# Changing a minibinder against a bacterial acetyltransferase

The target was UDP-4-amino-4,6-dideoxy-N-acetyl-beta-L-altrosamine N-acetyltransferase from Cytobacillus firmus, and the binder was an 89-residue helical minibinder.

Target sequence: MEHSLRPLEKNDLIKVLEWRNDLRIRQNMFNERKISLVEHLEWYHNTCQDSSIRNLIYTVDQIATGFISFSKMDQKNGTCFWGFYVGNETAPKGIGYIMGYLGIDYAINQLKMRKINGEVLSNNIQSIKFHERLGFVREGLFSEHYLKNGNYQDVIRFALFQDQWNLLKDKIKEEINRNGFNFC

Starting binder: QKLTPAAQQMLDVYRKLDPDERKVFLRRLFRGFVNNDDDDDFSDRRKGLRQFLEAIQEEFKSDGGEEDLLAILLGDDDDDDDARRRRRR

The site was mostly helical. It included the target's nonpolar Leu13, Ile14, Leu37, Val38 and Leu41, along with Lys10, Ser36, Glu39, Glu42, Tyr44, His45 and Asn46. Each round altered the template, meaning the best design so far. All structures and binding effects here were computed rather than measured, and could be mistaken.

## Round 1: E67D

Applied to the template, E67D was predicted to disfavor binding. The binder's Glu67, in helix 4, had only grazed the target's Ile14, and the shorter aspartate gave no reliable pose. So faint a contact did not explain the loss. The template stayed.

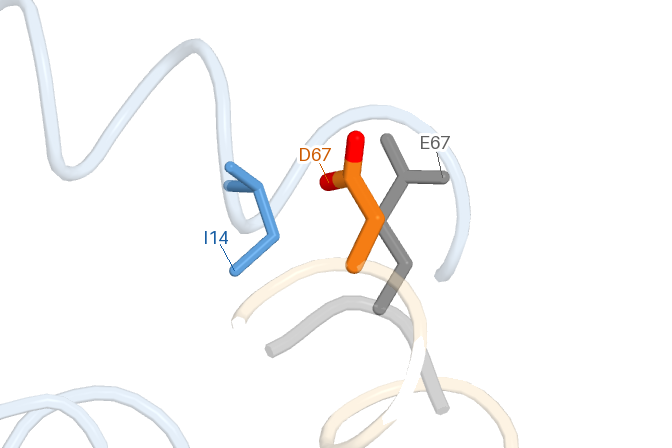
E67D near the target's Ile14, with the old side chain gray, the new one orange and target residues blue. Here and below, any dashes link polar atoms that lie close in one sampled model; the text goes by what most predictions agree on, which may be fewer bonds.

## Round 2: L70H

L70H appeared to impair predicted binding severely and was dropped. The binder's Leu70, in helix 4, had rested against the target's Leu13, Ile14 and Leu41. Histidine left no trustworthy pose, probably because its polar ring suited this greasy patch poorly.

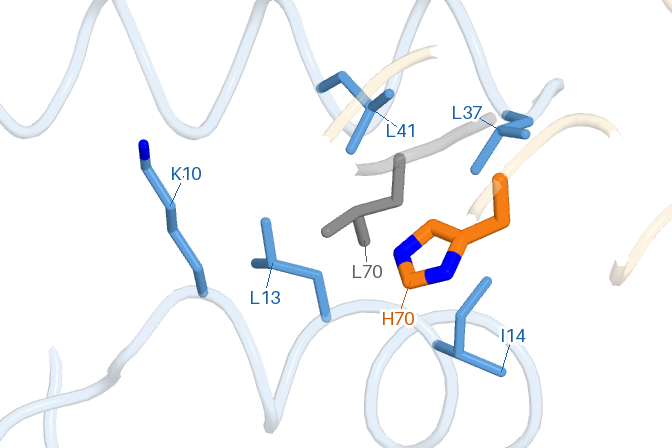
L70H with the target's Leu13, Ile14 and Leu41.

## Round 3: F33Y/D37K

Owing to F33Y/D37K, the modelled complex strengthened, and this became the template. In binder helix 2, Tyr33 kept phenylalanine's packing against the target's Glu42 and added a hydrogen bond to it. In a binder loop, Asp37 had lacked a steady contact, while Lys37 brushed the target's Asn46. The binder's Arg50 also gained contact with the target's Glu39. A hydroxyl suits a carboxylate partner, but neither change was tested alone.

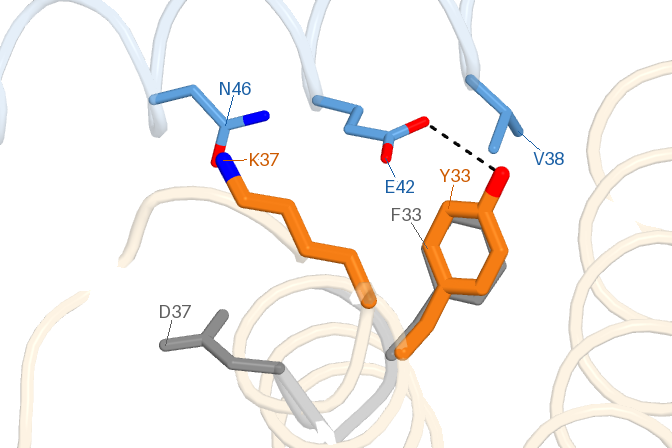
F33Y/D37K with the target's Val38, Glu42 and Asn46.

## Round 4: E66L

E66L was predicted to be roughly binding-neutral and was not kept. Glu66, in binder helix 4, had leaned on the target's Leu37, whereas leucine only skimmed Leu37 and Ile14. The binder's Glu67 gained packing against Ile14, but its Gln57 lost packing and a backbone hydrogen bond at the target's Val38.

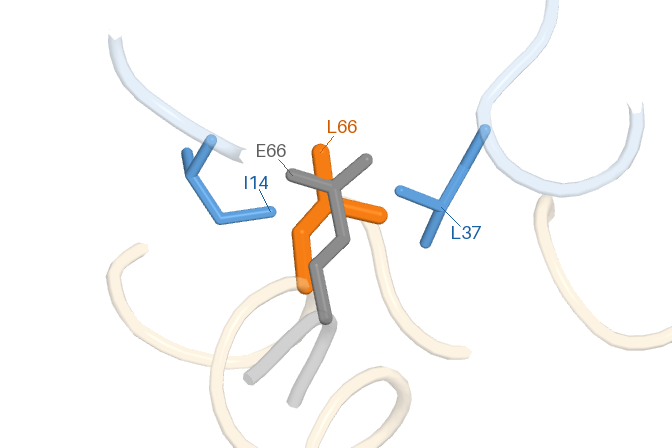
E66L with the target's Ile14 and Leu37.

## Round 5: L70V

L70V appeared to improve binding in the model and was carried forward. The binder's Val70 retained leucine's contacts with the target's Ile14 and Leu41, and exchanged Leu13 for Leu37. A shorter, branched, still nonpolar side chain may have fitted better between these residues.

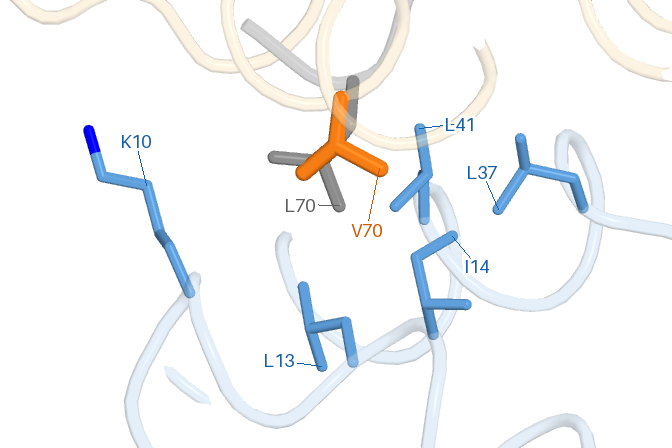
L70V with the target's Leu13, Ile14, Leu37 and Leu41.

## Round 6: F30Y

With F30Y, the predicted complex weakened greatly, so the template stayed. Phe30, in binder helix 2, had sat against the target's Leu41. Tyrosine kept that contact and hydrogen-bonded to Leu41's backbone, while the binder's Gln57 lost packing against the target's Val38. The hydroxyl may have cost more to bury than its bond repaid.

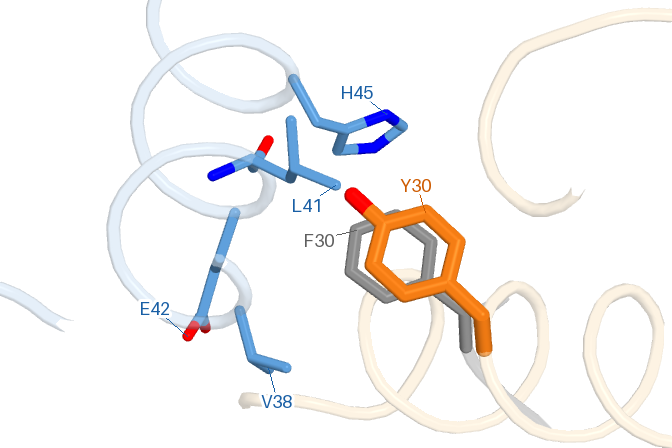
F30Y with the target's Val38, Leu41, Glu42 and His45.

## Round 7: V70A

Applied to the template, V70A disfavored computed binding and was discarded. Alanine still reached the target's Leu41 but lost valine's contacts with Ile14 and Leu37. Although the binder's Glu67 and Leu69 picked up those respective partners, a lone methyl group probably left the patch underfilled.

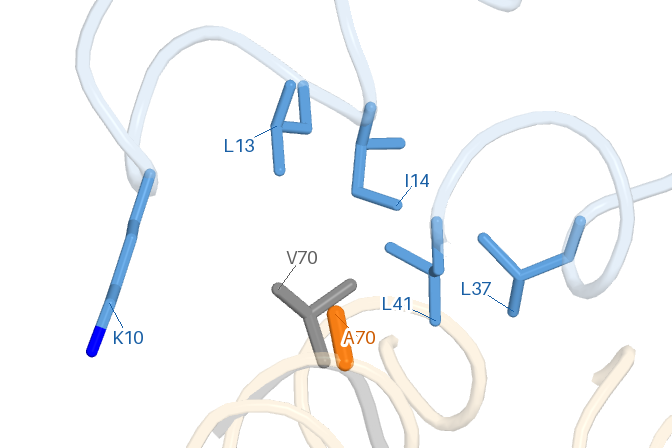
V70A with the target's Ile14, Leu37 and Leu41.

## Round 8: V34A

V34A appeared to improve predicted binding and entered the template. In binder helix 2, Ala34 touched the target's Glu42 and His45 as valine had. The binder's Phe30 gained contact with His45, and its Glu67 with the target's Ile14. Less bulk may have let the helix settle more snugly.

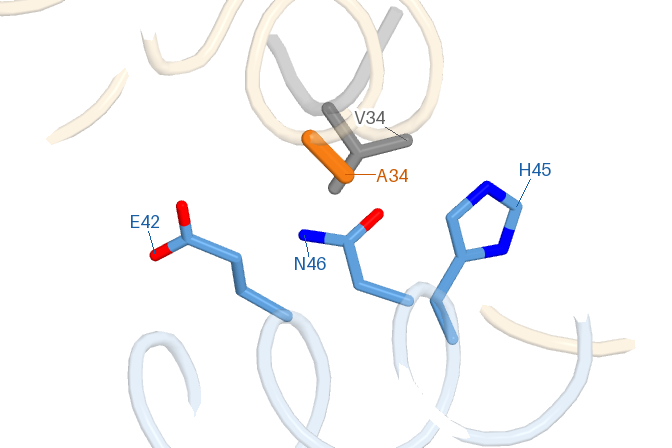
V34A with the target's Glu42, His45 and Asn46.

## Round 9: E67Q

After E67Q, the modelled complex held about as before, and the template stayed. Glutamine preserved glutamate's packing against the target's Ile14 and added a hydrogen bond to its Asn11. Together with round 1, this suggested that length mattered more than charge at binder position 67.

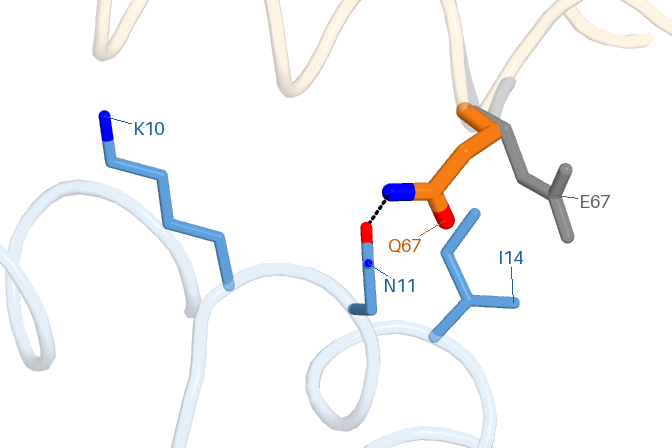
E67Q with the target's Lys10, Asn11 and Ile14.

## Round 10: A71E

A71E was essentially binding-neutral in the prediction and was set aside. Ala71, in binder helix 4, had made no steady contact. Glutamate formed a salt bridge with the target's Lys10, but the binder's Val70 lost the target's Leu37. Surface salt bridges often add little, because water competes for both charges.

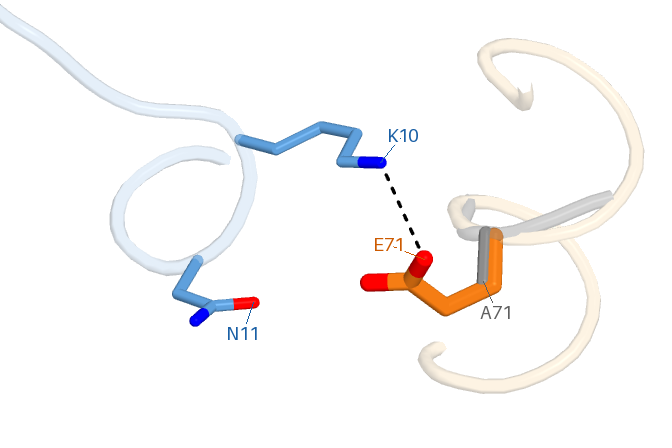
A71E with the target's Lys10 and Asn11.

## Round 11: R50Y/D63K/L69F

R50Y/D63K/L69F appeared to improve computed binding and became the template. Arg50, in binder helix 3, had formed a salt bridge with the target's Glu39 but lay near the like-charged target Arg33. Tyr50 instead hydrogen-bonded to the target's Ser36 and lay against Val38 and Glu39. In helix 4, Leu69 had scarcely reached the target's Leu37, whereas Phe69 covered Leu37, Val38 and Leu41. Binder position 63 made no steady contact before or after.

Elsewhere, the binder's Glu54 no longer sat near the like-charged Glu39, and its Gln57 lost hydrogen bonds to the target's backbone. Broader packing and less repulsion plausibly helped, but no single change could be credited.

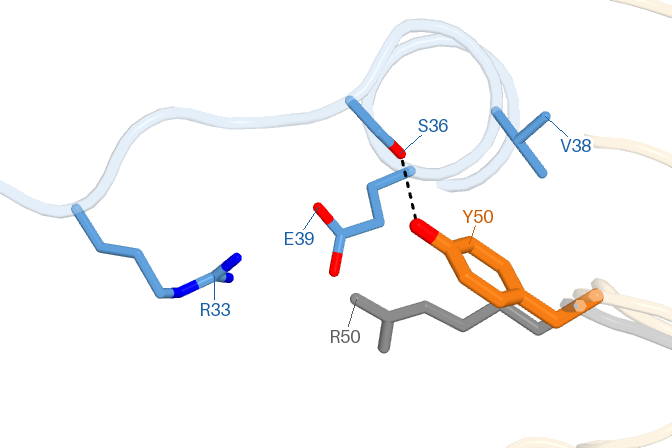
R50Y with the target's Arg33, Ser36, Val38 and Glu39.

## Round 12: V24I/E66L/A71E

With V24I/E66L/A71E, the predicted complex stayed about as strong, and the template was retained. Binder position 24, in helix 2, made no steady contact either way. Leu66 touched the target's Leu37 as glutamate had, and Glu71 again paired with its Lys10. The binder's Gln57 regained a hydrogen bond to the target's Val38 backbone.

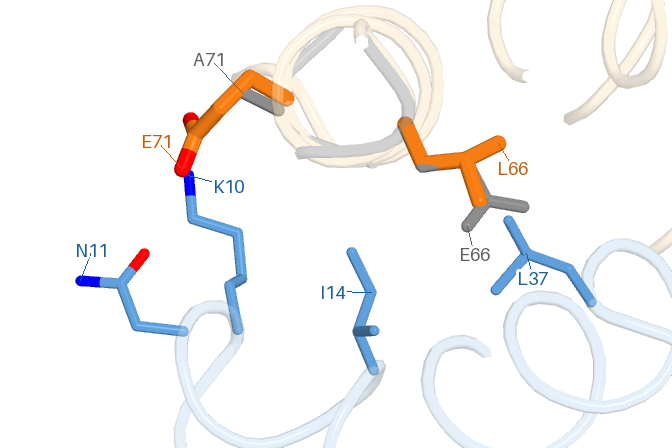
E66L and A71E with the target's Lys10, Asn11, Ile14 and Leu37.

## Round 13: Y33D/E66D/L73E

Applied to the template, Y33D/E66D/L73E strongly disfavored predicted binding and was dropped. The binder's Tyr33 had engaged the target's Val38 and Glu42, Glu66 its Leu37, and Leu73, in helix 4, its Leu41. No dependable pose remained. Asp33 might have repelled Glu42, and Glu73 might have forced a charge against Leu41, but these effects were not separated.

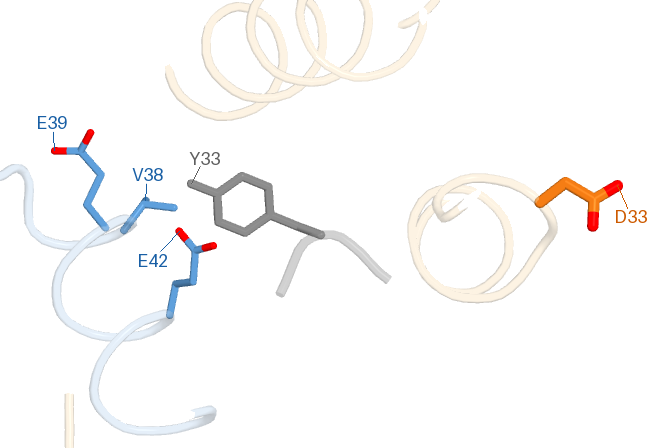
Y33D laid onto the earlier design's pose, with the target's Val38, Glu39 and Glu42.

## Round 14: F69Y/L73K

F69Y/L73K appeared to impair modelled binding greatly, so the template stayed. The binder's Phe69 and Leu73 had both pressed against the target's Leu41, with Phe69 also covering Leu37 and Val38. The variant had no convincing pose. Both changes brought polar groups to a nonpolar surface, and either could have been responsible.

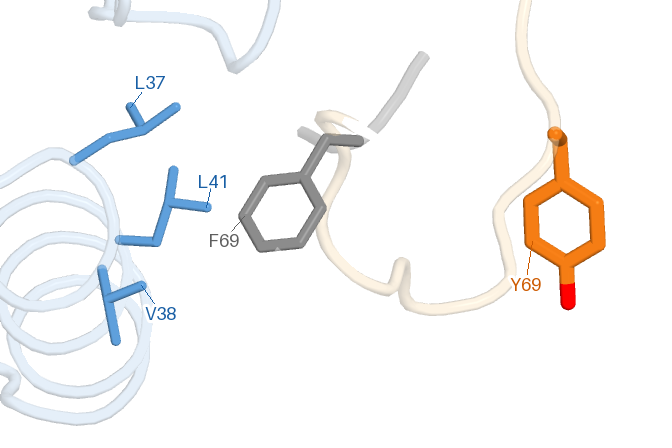
F69Y laid onto the earlier design's pose, with the target's Leu37, Val38 and Leu41.

## Round 15: E66L/E67Q

E66L/E67Q left the computed complex much as it was and was not kept. Leu66 traded glutamate's packing against the target's Leu37 for glancing contacts with Leu37 and Ile14. Gln67 stayed against Ile14 and hydrogen-bonded to the target's Asn11, while the binder's Tyr50 lost packing against the target's Glu39.

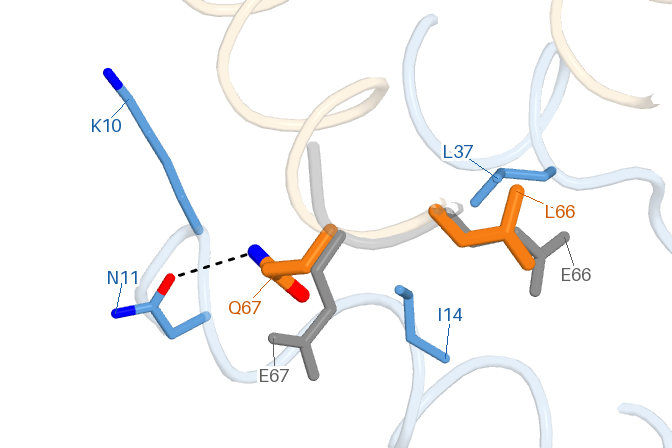
E66L/E67Q with the target's Lys10, Asn11, Ile14 and Leu37.

## What the target wanted

The best design came from round 11 and carried F33Y/V34A/D37K/R50Y/D63K/L69F/L70V. It was predicted to bind far better than the start, with a confidently modelled interface.

Final binder: QKLTPAAQQMLDVYRKLDPDERKVFLRRLFRGYANNKDDDDFSDRRKGLYQFLEAIQEEFKSKGGEEDFVAILLGDDDDDDDARRRRRR

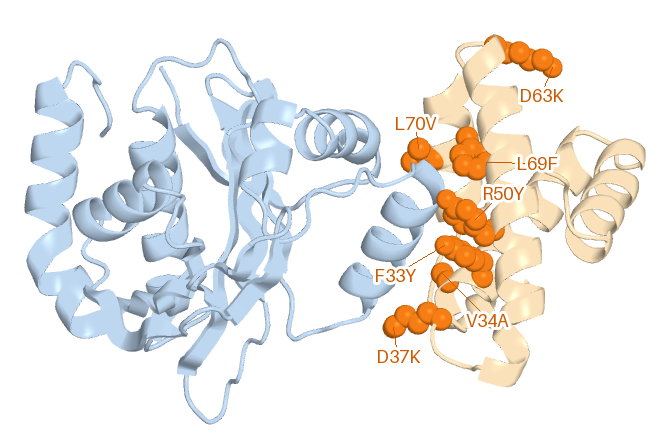
The final complex, with the target pale blue, the binder pale orange and side chains that differ from the start as orange spheres.

The predictions favored nonpolar cover for the target's Ile14, Leu37, Val38 and Leu41, supplied by the binder's Phe30, Leu53, Phe69, Val70, Leu73 and Leu74. Size mattered too: valine was preferred to leucine or alanine at binder position 70, and alanine to valine at 34.

At the polar rim, the favored design placed Tyr33 and Arg46 against the target's Glu42, Tyr50 against its Ser36, and Asn35 against its His45. Tyrosine's hydroxyl seemed suited to these partners, although both tyrosines arrived with other changes.

Leucine at binder position 66, glutamine at 67 and glutamate at 71 offered no clear predicted gain. The predictions argued against aspartate at 67, tyrosine at 30 and histidine at 70, and, from combined changes only, against acid at 33, tyrosine at 69 and charge at 73. The main thing to avoid was polar groups pointing into the patch around the target's Leu41.